# Redesigning a nanobody against a YgaB-like protein

The target was a YgaB-like protein from Bacillales: MAVFEELVGRQMKIMDKLLALQSDIERCQEFEKTLTALGEMEELEALQKEIACKKRELDEIQELFQKQTKQVIMTFQKLEEPSSL

The starting nanobody, numbered sequentially along its chain, was: QVQLQESGGGLVQAGESLRLSCAASGGTSSIRTSGWFRQAPGKEREFVASIIWSDGRTYAMDFVKGRFTISRDNSKNTLYLQMNSLKPEDTAVYYCAAQNLSVILRKAKFYQYWGQGTQVTVSS

Structure prediction before any mutation:
């Protein structure tokens, strides 16, 4: 029980990080349009590099989320198995 | 509403050090990057340094690199600028600024939140 509850708690924290990073990328992509319209080329280049960095981080967090989802499922399945005496 | 309050300015002699502080309060959860600008009389406000809150990455302009260090205390929502080896040309009003993107932007027009400024005067 404590191990399963701990895994669920970790999963919720990873989901929060994933959603926050996705929201951050979306804000940056929207600002990219503003910098493009203003012709601010140095700032645009810096922003594009940052967006690429954030997208790589998002991929890593998505992989972690999938791996931890498997752990939660496996731990839940063990809780459903009959106990041996 | 986000509020920024600078402190630590003053009069010093060339070669001395000062540490500026900027306390952030209000809706600080919207802040992603904060930094320092300065404005000398008759000049445009100029970028000095910024720090990204999520990972601590910093950038400082070449004219202060090696002399000024930007840092942040997450537990107090406080931004610092350690200014060493001060020169008379560092004389300016220093402004704390913050923005809602996790990226180093160097133009003042892209920062949404500003402090009132603190005067730094460096005499020879």
């Amino acid at each position: 029980m404590a191990v399963f509850e701990e895994l669920v708690g970790r999963q919720m924290k990873i989901m929060d990080k994933l959603l926050a990073l996705q929201s951050d990328i979306e804000r940056c992509q929207e600002f990219e349009k503003t910098l493009t319209a203003l012709g601010e080329m140095e700032e645009l280049e810096a922003l594009q590099k940052e967006i690429a960095c954030k997208k790589r981080e998002l991929d890593e967090i998505q992989e972690l989320f999938q791996k931890q989802t498997k752990q939660v499922i496996m731990t839940f399945q063990k809780l459903e198995e009959p106990s041996s005496l | 509403q986000v509020q920024l309050q600078e402190s630590g300015g003053g009069l010093v002699q060339a070669g001395e050090s000062l540490r500026l502080s900027c306390a952030a309060s209000g809706g600080t959860s919207s802040i992603r990057t904060s930094g320092w600008f300065r404005q000398a009389p008759g000049k445009e406000r100029e970028f000095v340094a910024s720090i990204i809150w999520s990972d601590g990455r910093t950038y400082a302009m070449d004219f202060v690199k090696g002399r000024f260090t930007i840092s942040r205390d997450n537990s107090k929502n406080t931004l610092y600028l350690q200014m060493n080896s001060l020169k008379p040309e560092d004389t300016a009003v220093y402004y704390c600024a913050a923005q809602n993107l996790s990226v180093i932007l160097r133009k003042a027009k892209f920062y949404q939140y500003w402090g009132q400024g603190t005067q730094v005067t460096v005499s020879s």

All structures and effects on binding were computed, not measured.

## The CDR loops facing target R27, E43 and E50

The L101F+K107D form of the binder was predicted to grip the target far less tightly than the starting design, which remained the template for the next candidate. In CDR3, binder L101 had rested against target R27 and F31, while K107 formed a salt bridge with target E40 and a backbone hydrogen bond to E43. The candidate could not be placed reliably, so its contacts were unknown. An aspartate might have repelled those glutamates, or the larger ring might not have fitted.

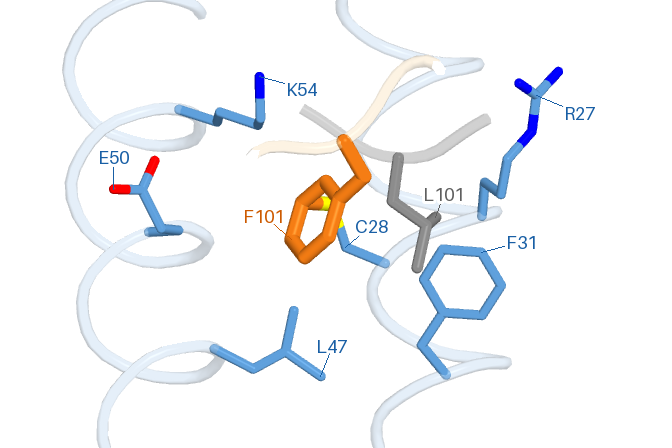
L101F near target R27, C28 and F31, with the old side chain gray, the new one orange and target residues blue. Each close-up shows one of several predicted models, with close polar atoms joined by dashes; the discussion ignores those that don't recur across predictions.

The R32V+K107S candidate was expected to show weaker binding than the template and was set aside. Valine removed the binder's CDR1 arginine from beside the similarly charged target R27, but made no lasting contact itself. Serine at 107 kept the backbone bond to target E43 and lost the salt bridge to E40. That loss may have mattered in this template, despite a new hydrogen bond from binder S102 to target K54.

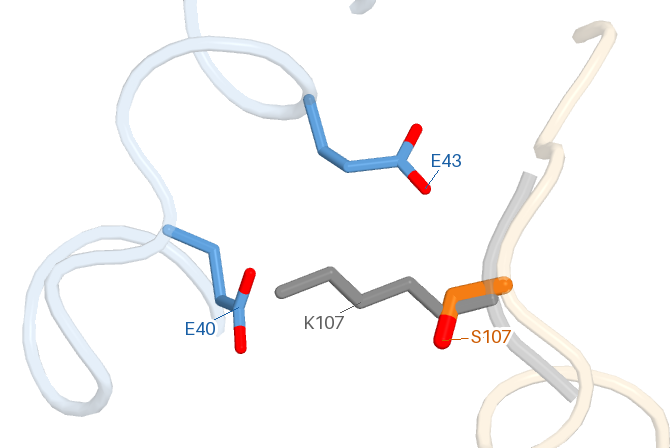
K107S beside target E40 and E43.

With R32Y+R106K, predicted binding was essentially untouched, and the template stayed. Binder Y32 lay against target R27, exchanging a like-charge encounter for packing, while K106 lost the backbone hydrogen bond that R106 had made to target E43. The gain and loss may have cancelled, or neither may have mattered much.

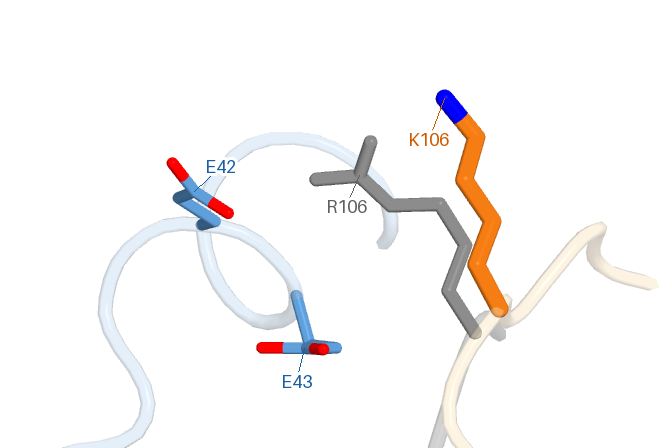
R106K beside target E42 and E43.

R57K+N100K, when placed in the template, shifted predicted binding unfavorably and was dropped. Binder R57, in CDR2, had formed a salt bridge with target E50, and binder N100 had only grazed target R27. No dependable pose emerged. Lysine may have lacked the reach of arginine at 57, or brought an unwelcome positive charge near target R27 at 100.

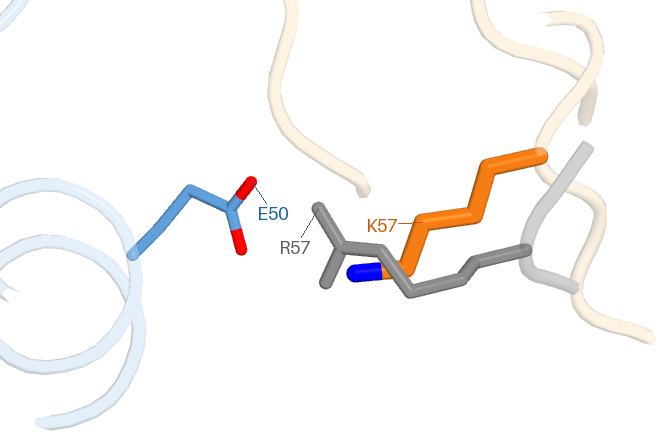
R57K with target E50.

## The center of the site, around target D24 and F31

For Q99F+L101T, predicted affinity improved, and this candidate became the template. The smaller binder T101 still met target F31 but packed against C28 instead of R27, while F99, like the glutamine before it, made no stable contact. Binder R32 gained a salt bridge to target D24 and packing against R27, and binder N100 gained a backbone hydrogen bond to that same arginine. Backbone bonds from binder S102, R106 and K107 were lost. Threonine may have made room for its neighbors, although an indirect effect of F99 could not be excluded.

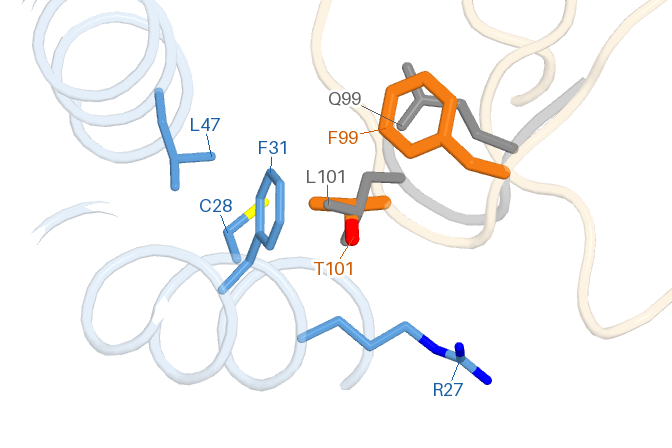
Q99F+L101T with target R27, C28, F31 and L47.

The I52F+S102N candidate bound far worse than the new template, according to the prediction, and was discarded. Binder I52 had brushed target E50, and binder S102 had lightly touched target D24, C28, E50 and K54. Both replacements added bulk, so crowding was plausible, but there was no trustworthy pose to show it.

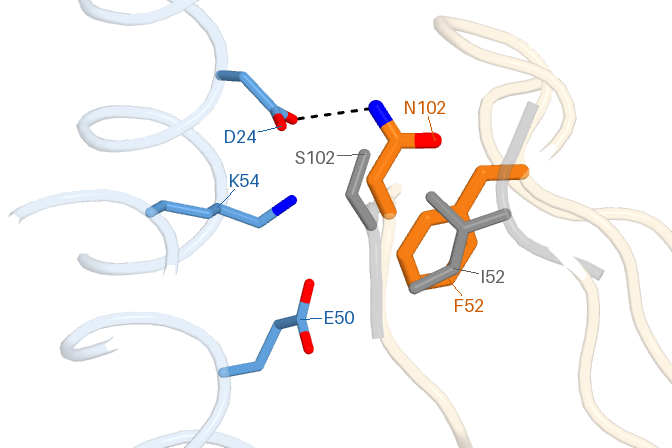
I52F+S102N with target D24, E50 and K54.

The R32E+F110R form was predicted to hold the target less tightly and was not kept. Reversing the charge at binder 32 created a salt bridge with target R27 but turned the one with D24 into a like-charge pairing. Binder R110 bridged to target E40 and E43, giving up the phenylalanine's packing against L35. The new ion pairs may not have repaid that nonpolar contact, since charged groups must shed water to pair.

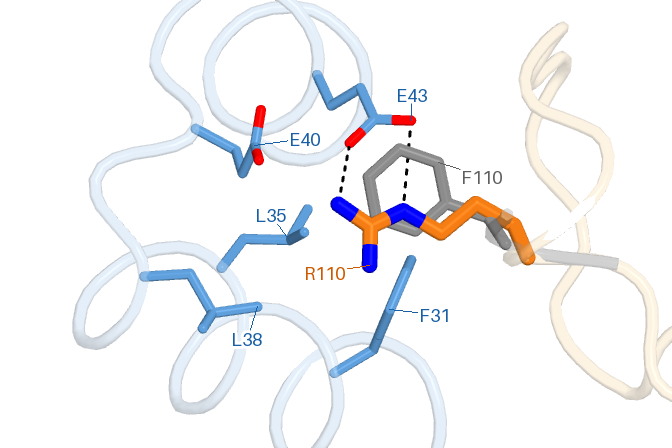
F110R among target F31, L35, L38, E40 and E43.

The S102A+V103L candidate was expected to bind more weakly than the template, which was retained. Binder A102 lacked the serine's hydroxyl and its faint contact with target D24. Binder L103 still met target L47 and E50 but reached F31 in place of A46. These modest differences did not clearly explain the decline.

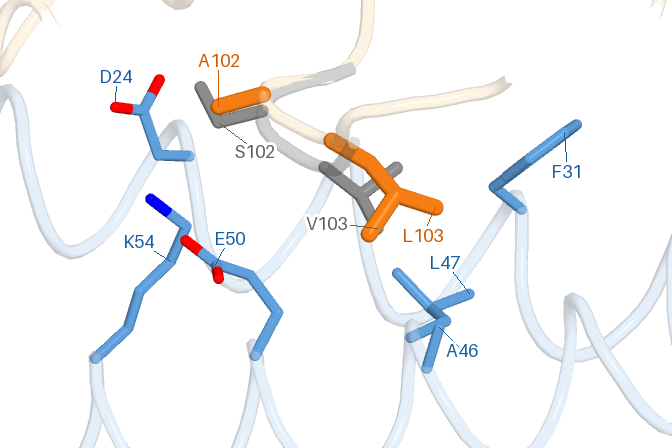
S102A+V103L with target D24, F31, A46, L47 and E50.

## CDR2 and the target's E50 and K54

With S54E+N100E, modelled binding was compromised, and neither replacement went forward. Binder S54 had just reached target D24. Glutamate there formed a salt bridge with target K54, but also sat near the target's acidic D24 and E57. Binder E100 lost the backbone hydrogen bond to target R27. Repulsion and the lost bond may together have outweighed the new attraction.

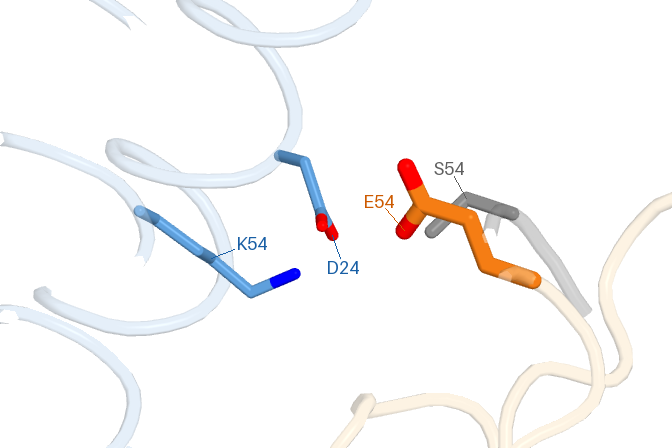
Binder replacement S54E with target D24 and K54.

I52K+V103I, introduced into the template, moved predicted binding unfavorably and was set aside. Binder K52 made a salt bridge with target E50, which isoleucine had hardly touched, but binder R57 lost its own bridge to that glutamate. Binder I103 kept the valine's packing against target A46 and L47 but not E50. The lysine seemed to have displaced an existing partner instead of adding to it.

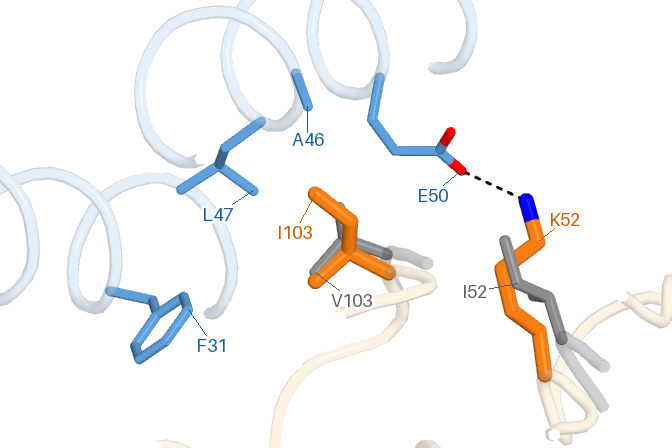
I52K+V103I with target A46, L47 and E50.

## CDR3 and its neighbors along the target helices

For T101L+K107N, predicted affinity fell, leaving the template unchanged. Leucine at binder 101 returned to target R27 and F31, and the binder lost both the R32 salt bridge to target D24 and the N100 backbone bond to target R27. Binder N107 gave up the lysine's salt bridges to target E40 and E43. Either replacement could have been responsible.

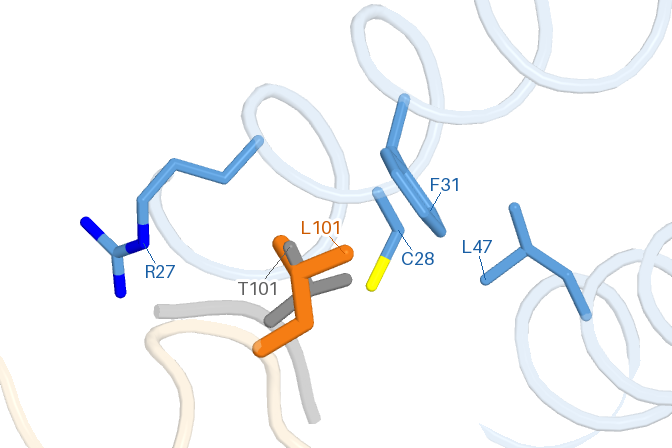
T101L, from T101L+K107N, with target R27, C28 and F31.

The T101L+K107R candidate also bound worse than the template in the prediction and was dropped. This time binder R107 preserved the lysine's contacts with target E40 and E43. Binder L101 touched target R27, C28 and F31, while binder R32 again lost its bridge to target D24. Because the contacts at 107 held, leucine was the likelier cause, perhaps by crowding its neighbors.

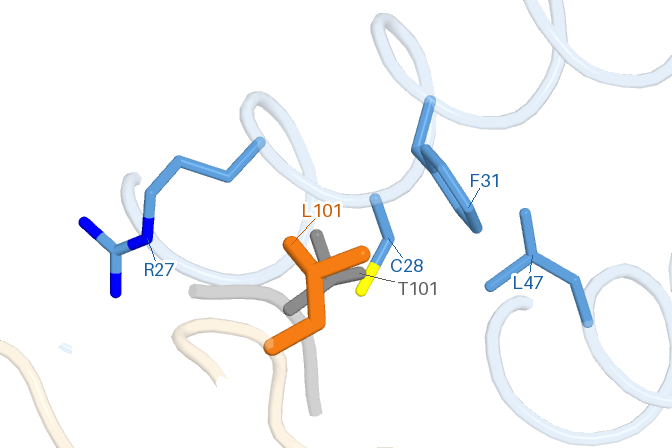
T101L, from T101L+K107R, with target R27, C28 and F31.

The S102P+K107N form was predicted to grip the target more tightly and became the template. Where serine had made only glancing contacts, binder P102 nestled against target D24, C28 and K54, with a backbone hydrogen bond to K54. Binder S54 also gained a hydrogen bond to target D24. Since N107 again surrendered the bridges to target E40 and E43, the gain plausibly came from proline, whose ring both supplies packing surface and restricts a loop's motion. The replacements were not tested separately, however.

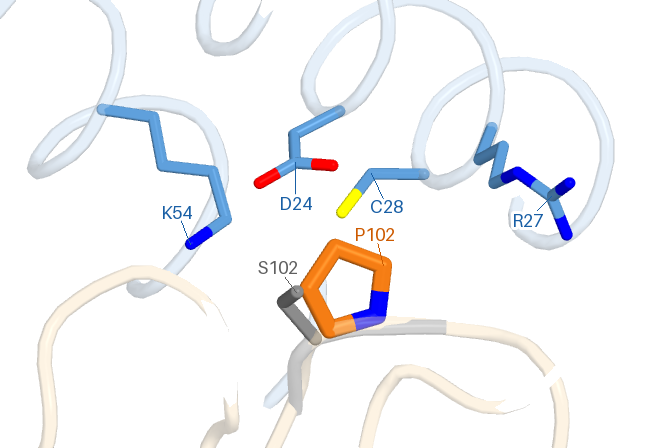
S102P with target D24, R27, C28 and K54.

The R57G+I104V candidate was expected to show weaker binding than this template and was discarded. Glycine removed the binder's salt bridge to target E50, along with a like-charge approach to target K54. Binder V104 lost a slight contact with target A46, and binder P102 lost its backbone bond. As with I52K+V103I, losing the R57 bridge accompanied a decline, which suggested that it was worth keeping.

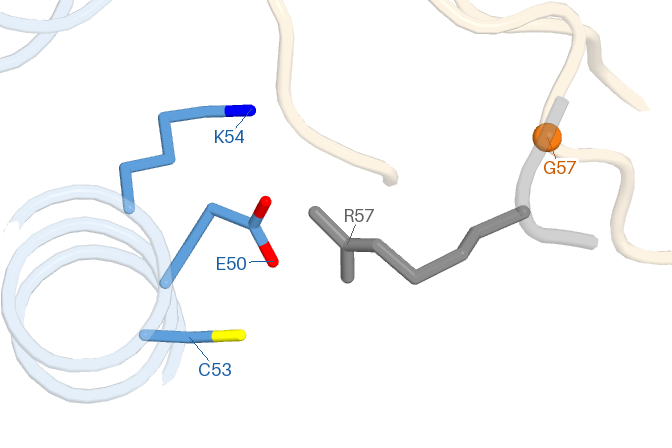
R57G with target E50, C53 and K54.

With R32K+P102R, predicted binding improved, and both replacements entered the template. Binder K32 let go of target D24 and R27, while R102 formed salt bridges with target D24 and E57 and kept the backbone bond to target K54 despite their like charges. The pose shifted, bringing binder F99 against target F31, binder T101 against D24 and binder V103 against C28. The long arginine appeared to have taken over D24 from CDR1, though either replacement could have driven the shift.

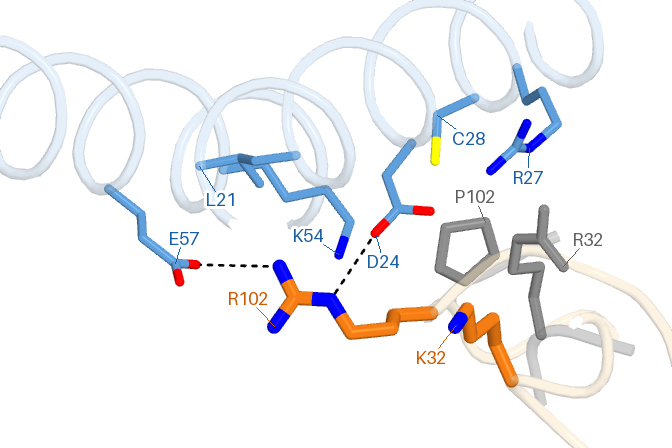
R32K+P102R with target D24, R27, K54 and E57.

T101S+I104V, when placed in that template, shifted computed binding unfavorably and was not kept. Binder S101 retained a hydrogen bond to target R27 and contact with F31, but lost the threonine's packing against D24. Binder V104 kept the backbone hydrogen bond to target E50. Each replacement removed a methyl group, and the contacts pointed tentatively to the one at 101.

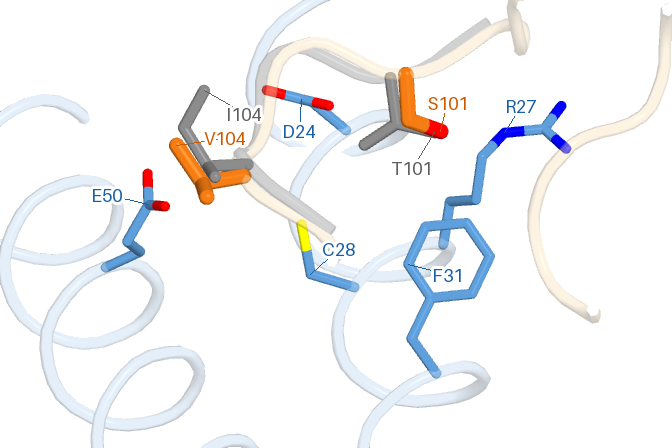
T101S+I104V with target D24, R27, F31 and E50.

The N100S+L105G candidate bound far worse, by prediction, so the template stood. Binder N100 had lain against target R27 and made a backbone hydrogen bond to it, while binder L105 had packed against target F31. No reliable pose was found. Glycine would have removed that hydrophobic contact and might have loosened the loop, but the serine could also have contributed.

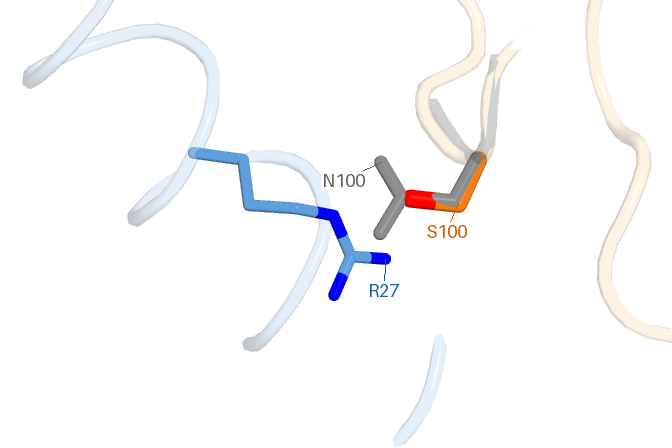
N100S laid onto the template's pose, with target R27.

## The interface as a whole

The best design carried R32K+Q99F+L101T+S102R+K107N and was predicted to bind far better than the starting nanobody, with moderate confidence in its modelled interface.

Its sequence was: QVQLQESGGGLVQAGESLRLSCAASGGTSSIKTSGWFRQAPGKEREFVASIIWSDGRTYAMDFVKGRFTISRDNSKNTLYLQMNSLKPEDTAVYYCAAFNTRVILRNAKFYQYWGQGTQVTVSS

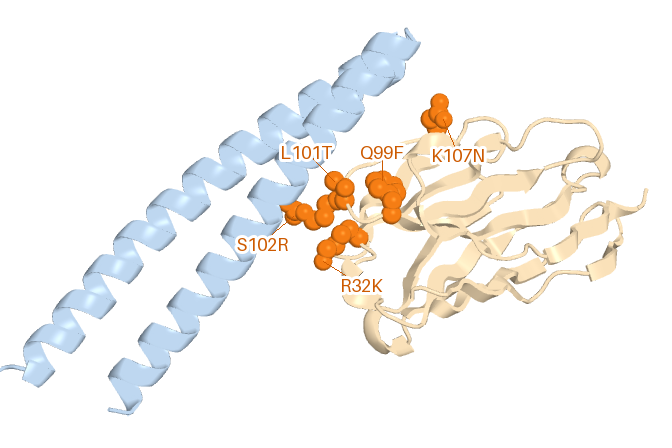
The final complex, with the target pale blue, the binder pale orange and side chains that differ from the start as orange spheres.

The predictions favored a CDR3 that surrounded target F31 with nonpolar surface, supplied by binder F99, V103, L105 and F110, with F110 also reaching target T34 and L35. At binder 101, compact threonine was in better candidates than leucine, phenylalanine or serine, and it joined N100 in hydrogen bonding to target R27. Around this center, the favored design used arginines to meet the target's acids: binder R57 paired with E50, R102 with D24 and E57, and R106 with E42. Salt bridges from binder 32 and 107 proved dispensable in candidates where 102 gained contacts.

Because replacements always came in pairs, the cautions remained inferences. The predictions disfavored candidates that put acidic side chains near the target's acids, stripped hydrophobic packing from binder 105 or 110, replaced N100, or disturbed the bridge between binder R57 and target E50.